The binder covers a largely helical face of a stress-response A/B barrel domain-containing protein from Mycobacteriales, together with a mostly hydrophobic pocket where the target's helices meet its β-strands. All structures and binding effects described here are predicted by computation, and none has been measured at the bench.

Target sequence: MPVIHVVTFTFAPDVADEVMADLGAALDDFAPRTGAIRYYHGPDIGVRDGNAHYAVTAVFEGRNAFLDYISDPEHLRLIRDKVAPHLQSRSAVQFDVAPDGFNSPRDAAVFGSAR

Starting binder, 65 residues in three helices: QETPEEREKKNYRIFYRLFNEAESRSKNAEEAMRLFEELLRRKVSDEEAFEDILELADLALFMGI

Modelled complex:
């Protein structure tokens, strides 16, 4: 069963823009090796004050693929070097999703769900 | 004489085995960290290695991307 992973970060108030840009570049480089079906990340777009600063959301084939990702040595080095020095708070959730992944009746009807 | 790379690989192997055990036996990150540290203290007596391996668990449990 596919797993959706969502995590948000809030960095120290004086964090430089270069820190988030450097993190983004490192995640772009790492993305093909995560084992994720989909891997998205980016800074908050600034619509509201008080939002987290940065997010990652990804889709894994299942629980084991996510667990391999979380313990991957490249992932751990990235955290140590790019995230841990600046991290103020973190919030995360993982949840199961049906293989078709559609939450809209319109999308399900359009693609002719054969499930 | 052990290279930095060989030391890192050795430390990762210990981390991986103990982390999988701690995760499988725990309900949450705090419990997993306590169990991981307990298992690690029984396994590794070298203080530098102990601290390096403990850092890997801390990163995985509390700072994961």
């Amino acid at each position: 069963m596919p797993v959706i992973h969502v995590v948000t970060f809030t960095f120290a108030p004086d964090v430089a823009d270069e820190v988030m840009a450097d993190l983004g570049a490192a995640l772009d480089d790492f993305a093909p090796r995560t084992g994720a079906i989909r891997y998205y990340h980016g800074p908050d777009i600034g619509v509201r004050d008080g939002n987290a600063h940065y997010a990652v959301t990804a889709v894994f084939e299942g629980r084991n693929a996510f667990l391999d990702y979380i313990s991957d040595p490249e992932h751990l080095r990235l955290i140590r070097d790019k995230v841990a020095p600046h991290l103020q708070s973190r919030s995360a959730v993982q949840f199961d999703v049906a293989p078709d992944g559609f939450n809209s009746p319109r999308d399900a009807a359009v693609f002719g769900s054969a499930r | 004489q052990e290279t930095p790379e060989e030391r890192e690989k050795k430390n990762y192997r210990i981390f991986y085995r103990l982390f999988n055990e701690a995760e499988s036996r725990s309900k949450n990150a705090e419990e997993a960290m306590r169990l991981f540290e307990e298992l690690l203290r029984r396994k590794v007596s070298d203080e530098e290695a102990f601290e390096d391996i403990l850092e890997l668990a801390d990163l995985a449990l509390f700072m994961g991307i």

Binder helix 1 lays Y12, F15 and F19 against target S71, P73 and L76, while helix 3 brings L56 and L59 to target L76, I79 and R80. The binder ends in a short loop, M63 to I65, whose terminal side chain enters the pocket. Each mutant is made from, and compared with, the current lead, initially this starting design.

L61K/M63P changes a helix 3 leucine that grazes target R90 and the loop methionine that rests on target A84 and L87. The modelled interface deteriorates sharply, and no reliable bound arrangement emerges. Proline may distort the loop, and lysine may repel the arginine, but their effects cannot be separated.

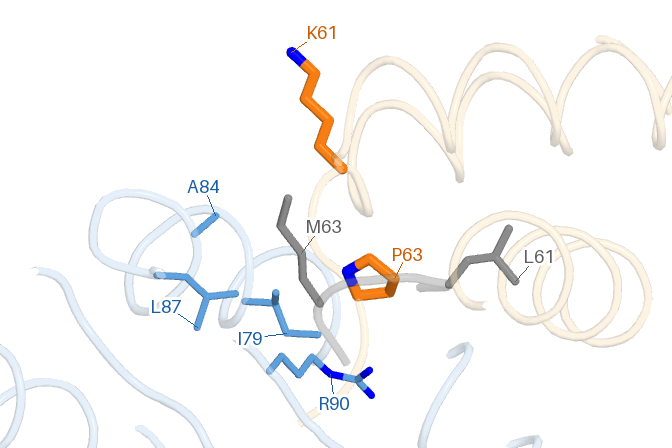
L61K/M63P near target I79, A84, L87 and R90, with old side chains gray, new ones orange and target residues blue. Here and below, any dashes link polar atoms that lie close in one sampled model; only those that persist from model to model count as bonds in the text.

M63E/I65H replaces the same methionine along with the terminal isoleucine, which contacts target F9, L27, V56, H75, L78, I79 and V83 and hydrogen-bonds through its backbone to target H5, Y69 and H75. The result is a severe deterioration of the modelled interface. The binder cannot be placed with confidence, plausibly because polar groups are costly to bury against these hydrophobic surfaces.

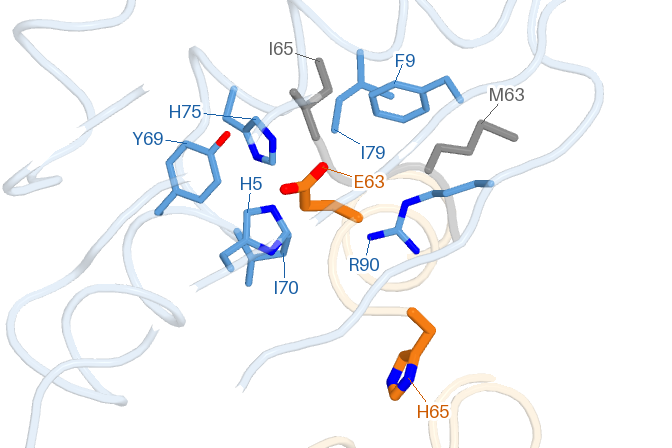
M63E/I65H laid onto the current lead's pose, among target H5, F9, Y69, H75 and I79.

G64S adds a side chain to the loop glycine, whose backbone hydrogen-bonds to target R90. The modelled interface improves, and this mutant becomes the current lead. Serine keeps the backbone bond, adds a side-chain hydrogen bond to R90 and touches target I70. A small hydroxyl group seems able to engage the arginine without crowding the loop.

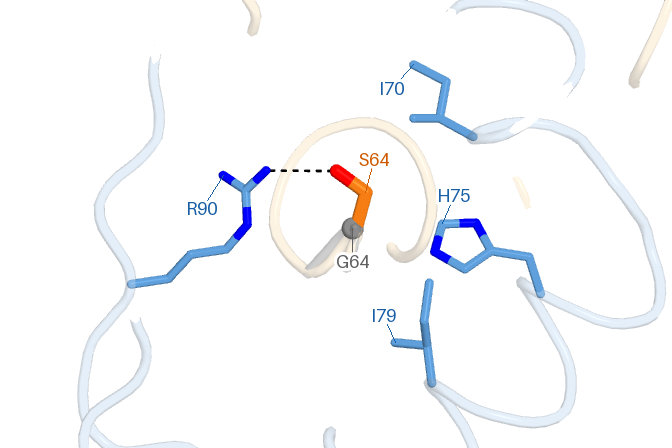
G64S beside target I70, H75, I79 and R90.

S64E/I65L alters that serine, next to target I70 and R90, and the isoleucine in the pocket. Here the modelled interface deteriorates greatly. The contacts do not explain why: glutamate forms a salt bridge with R90, and leucine retains the isoleucine's partners in the current lead. Burying a charge or changing the branching inside the pocket may carry a cost.

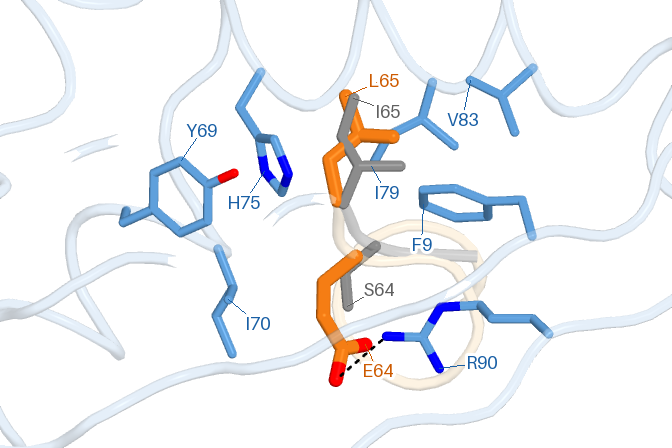
S64E/I65L with target F9, I70, H75, I79, V83 and R90.

In A60S/S64W, the same serine changes along with a helix 3 alanine that lightly brushes target I70 and L76. The modelled interface deteriorates. This happens although binder S60 hydrogen-bonds to the backbone of I70 and the tryptophan spreads over target H5, F66, I70, R90, A92 and Q94. The side-chain hydrogen bond to R90 is gone and binder L59 leaves target R80, losses that may outweigh the added surface.

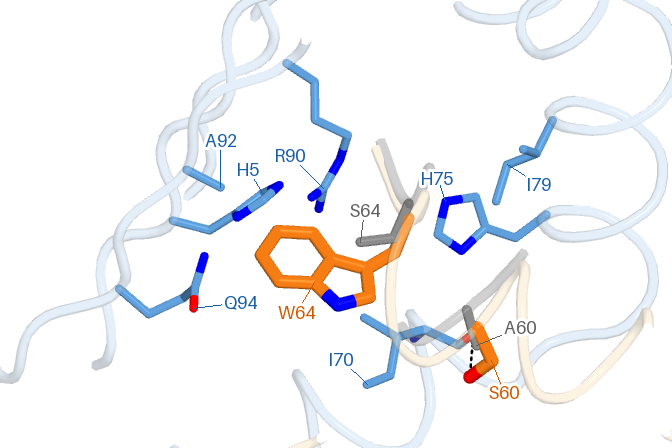
A60S/S64W among target H5, I70, R90, A92 and Q94.

E55R/I65W reverses a helix 3 charge at the fringe of target R80 and enlarges the residue lying against target F9, H75, I79 and V83. A large deterioration of the modelled interface follows, leaving the binder's position uncertain. Tryptophan is probably too bulky for the pocket, though repulsion between the arginines could contribute.

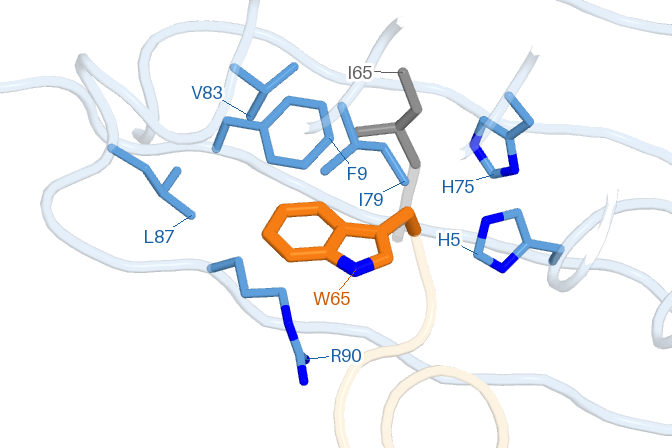
I65W with target H5, F9, H75, I79, V83 and L87.

L61A/M63V shortens two binder side chains, the leucine that skims target R90 and the methionine on target A84 and L87. The modelled interface deteriorates markedly, and no dependable pose is found. Both replacements are nonpolar, which suggests that reach or shape matters at one or both positions.

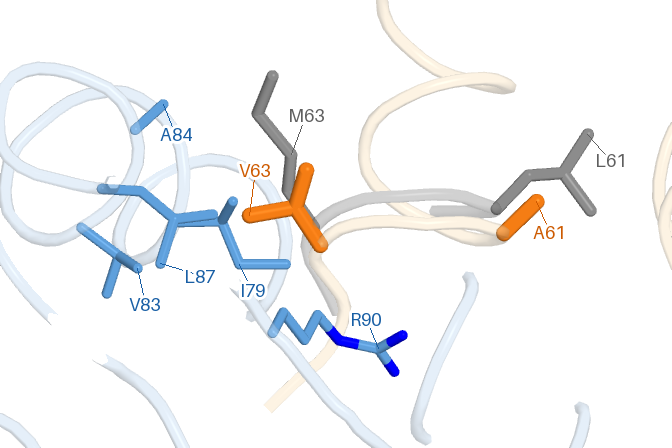
L61A/M63V near target I79, V83, A84, L87 and R90.

F15Y/M63R adds a hydroxyl to the helix 1 ring lying on target S71 and L76, and puts a charge in place of the methionine on target A84 and L87. Together they make the modelled interface deteriorate steeply. Tyrosine keeps the ring's contacts, but arginine trades the methionine's for target I79. Binder F19 and S64 slip off target S71 and I70, respectively, and binder E8 loses a salt bridge to target R77. A charge on the nonpolar patch is the likelier cause, though it is not tested alone.

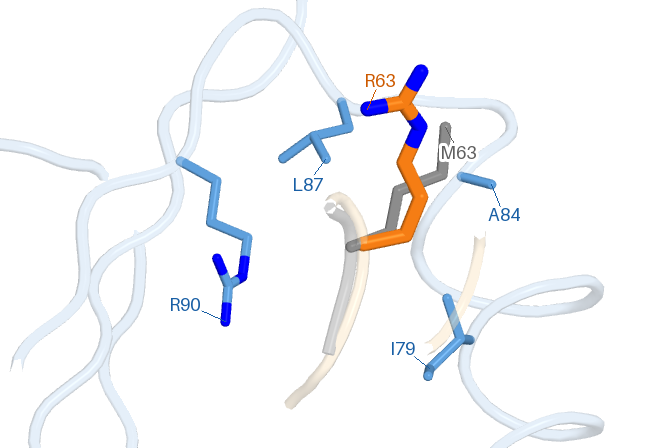
M63R beside target I79, A84, L87 and R90.

E23V/L59Y changes a helix 1 glutamate that leans on target L67 and a helix 3 leucine that contacts target I79 and R80. The modelled interface improves greatly, and both mutations pass into the current lead. Valine stays on L67, while tyrosine keeps the leucine's partners and extends to target A84. Binder E8 gains a salt bridge to R80, binder F62 gains a backbone hydrogen bond to target R90, and binder M63 shifts from target L87 to I79. The longer ring may cover the target helix more fully, and valine may better suit its nonpolar neighbor.

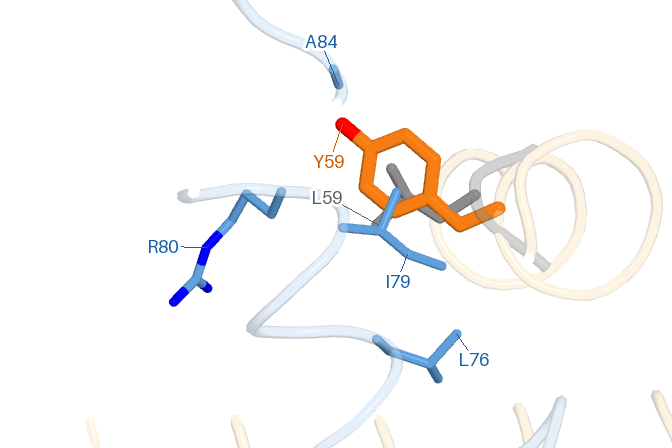
L59Y against target L76, I79, R80 and A84.

V23A/S64L trims the valine on target L67 and replaces the serine bonded to target R90. The modelled interface deteriorates heavily, with no trustworthy placement of the binder. Leucine cannot supply the serine's side-chain hydrogen bond and may crowd the loop, while alanine may fall short of L67.

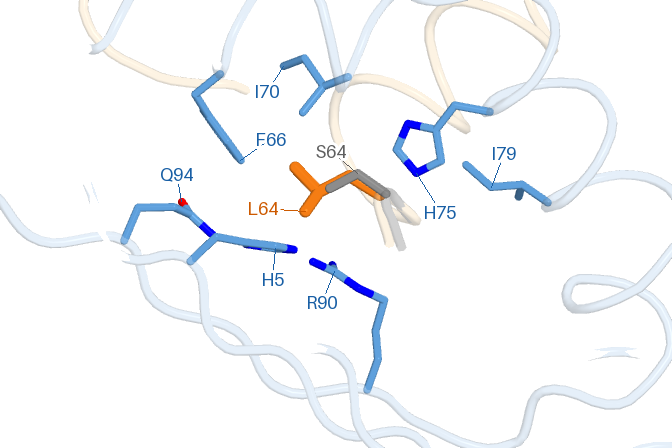
S64L among target H5, F66, I70, R90 and Q94.

Y59L/A60G returns the tyrosine on target I79, R80 and A84 to leucine and removes the methyl group near target I70 and L76. The deterioration in the modelled interface is large. Leucine does not reach A84, binder Y12 loses target L76, and binder I65 loses target L27 and V56. Reduced coverage, a helix loosened by glycine, or both may alter how the binder sits.

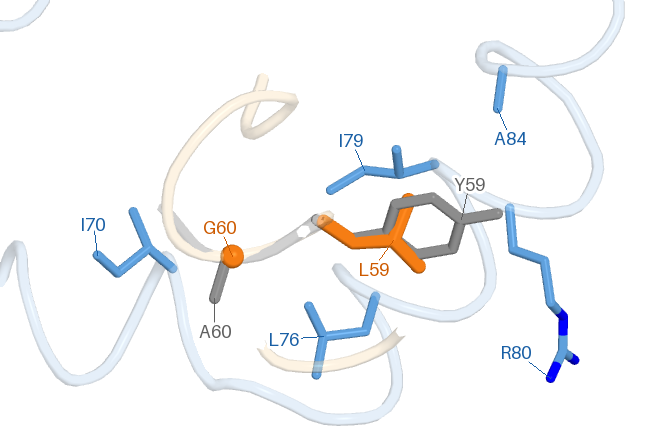
Y59L/A60G with target I70, L76, I79, R80 and A84.

Y12I replaces the helix 1 tyrosine that hydrogen-bonds to the backbone of target S71 and lies against target P73 and L76. With this single mutation, the modelled interface deteriorates sharply. Isoleucine retains only the P73 contact, so the tyrosine's value probably lies in combining a broad ring with a hydroxyl that reaches the target backbone.

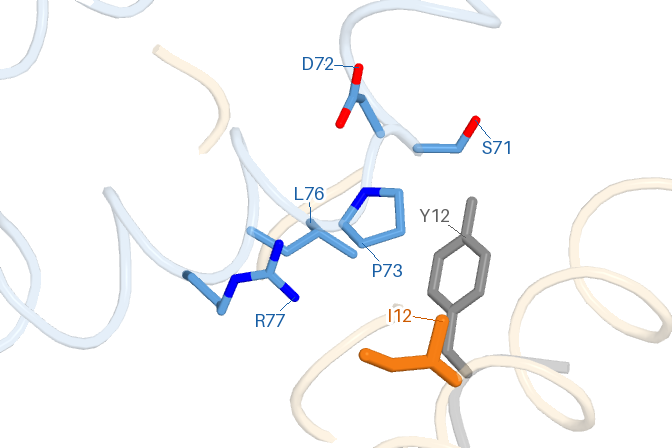
Y12I beside target S71, D72, P73, L76 and R77.

Y16L/R42E changes a helix 1 tyrosine in glancing contact with target S71 and a helix 2 arginine with no lasting target contact. The modelled interface improves, making this mutant the current lead. The contacts offer no explanation: leucine still just brushes S71, glutamate finds no partner on the target, and binder I65 loses target V56. An indirect effect on the binder's fold or charge is possible, and neither mutation can be credited alone.

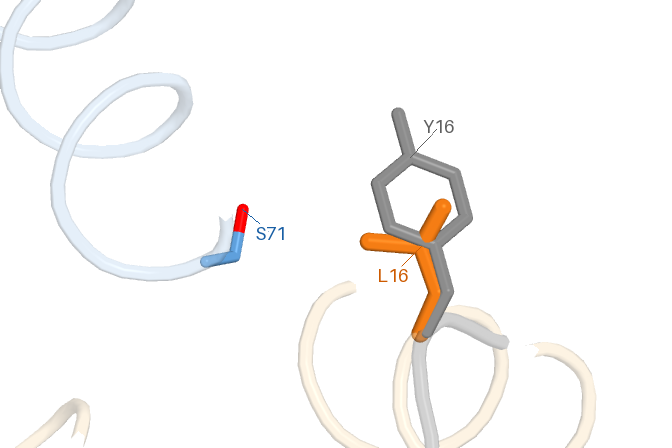
Y16L near target S71.

F15M/I65V swaps the ring on target S71 and L76 for a flexible chain and shortens the isoleucine touching target F9, L27, H75, L78, I79 and V83. The modelled interface deteriorates by a wide margin. Methionine hardly reaches the ring's partners, and valine keeps the backbone hydrogen bonds but nestles against only F9 and L78. Both sites appear underfilled.

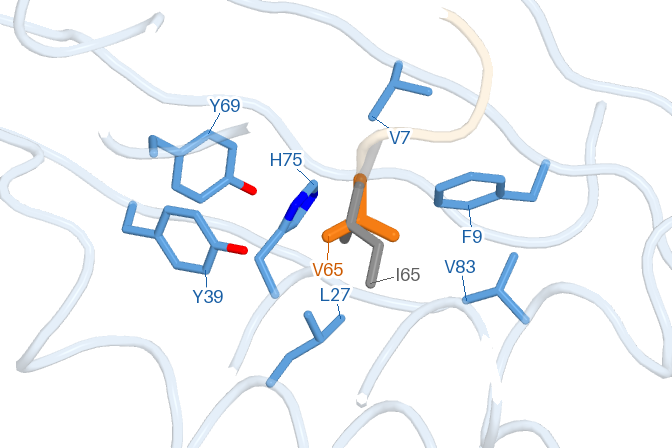
I65V among target V7, F9, L27, Y39, Y69, H75 and V83.

N20K/V23T alters two helix 1 residues, an asparagine with no persistent target contact and the valine on target L67. The modelled interface is essentially unchanged, and the current lead stays. Lysine remains free of the target, threonine keeps L67, and binder A60 settles against target I70. Threonine's valine-like shape may be all this site needs.

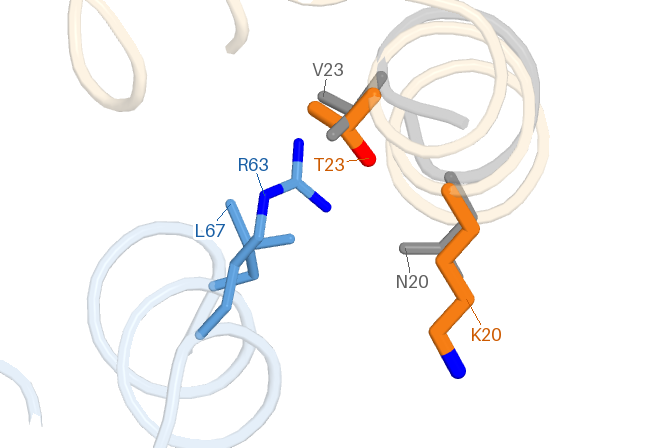
N20K/V23T near target R63 and L67.

Y59D/A60L puts an acid in place of the tyrosine spanning target I79, R80 and A84, and enlarges the alanine facing target I70 and L76. The modelled interface deteriorates drastically, and the binder has no well-defined pose. Aspartate probably cannot replace the ring's nonpolar surface, even with R80 nearby, and leucine may be too large for its gap.

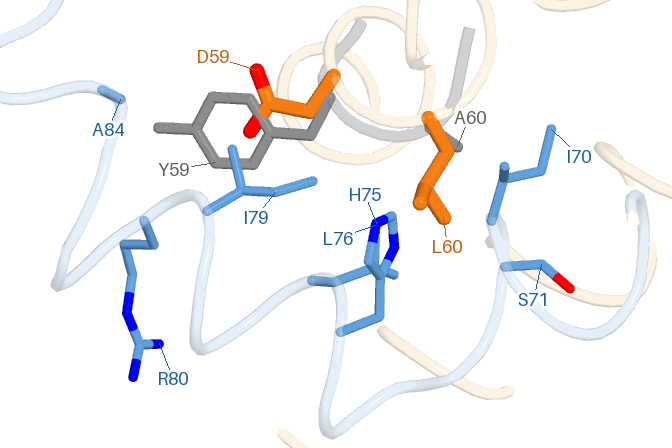
Y59D/A60L laid onto the current lead's pose, with target I70, L76, I79, R80 and A84.

S24A/E30D changes one residue each in binder helices 1 and 2, neither in regular contact with the target. The modelled interface holds about level, so the mutations are not carried forward. The new residues also stay clear of the target, which likely explains the tolerance.

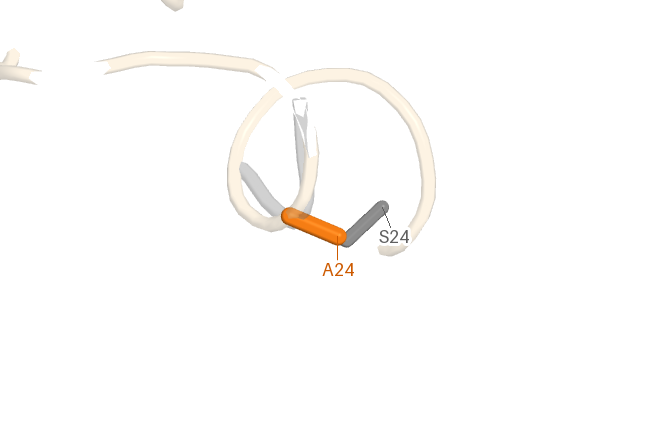
S24A, with no target residue close enough to be drawn.

Y59L alone exchanges the tyrosine on target I79, R80 and A84 for the starting leucine. The modelled interface deteriorates strongly. Leucine holds only I79, and although binder M63 regains target L87, binder I65 loses target L27 and L78. This isolates the tyrosine's contribution, suggesting that it drives much of the gain from E23V/L59Y and helps seat the terminal loop.

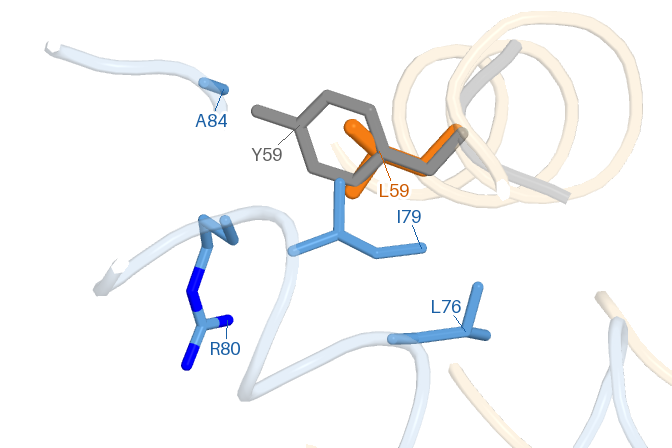
Y59L against target L76, I79, R80 and A84.

The best design overall carries Y16L/E23V/R42E/L59Y/G64S. Its modelled interface is confidently predicted and greatly improved over the starting one.

Final binder sequence: QETPEEREKKNYRIFLRLFNEAVSRSKNAEEAMRLFEELLREKVSDEEAFEDILELADYALFMSI

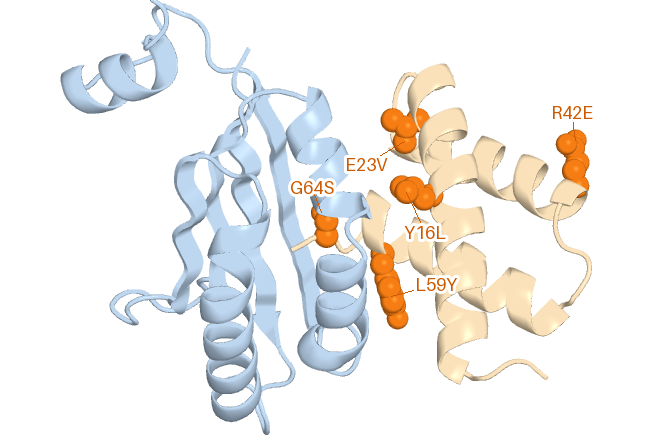
The whole final complex, with the target pale blue, the binder pale orange and side chains that differ from the start as orange spheres.

The predictions favor a binder that fills the pocket around target F9, L27, I79 and V83 with I65, whose backbone hydrogen-bonds to target H5, Y69 and H75. Next to it they favor a small hydroxyl residue, S64, engaging target R90, and a long nonpolar one, M63, over target I79 and A84. Every mutant that replaces one of these three fares worse, although each also carries a second mutation.

Along the target's helical face, the predictions favor aromatic rings. The clearest evidence is for binder Y59, across target I79, R80 and A84, and binder Y12, which covers target P73 and L76 while bonding to the S71 backbone. Binder F15 likely helps on the same patch. Binder position 23 appears to accept valine or threonine, positions 20, 24 and 30 tolerate the changes tried, and L16 and E42 are favored as a pair for unclear reasons. The changes to avoid, by these predictions, are removing either key tyrosine, adding charge or bulk to the terminal loop, and reshaping the side chain in the pocket.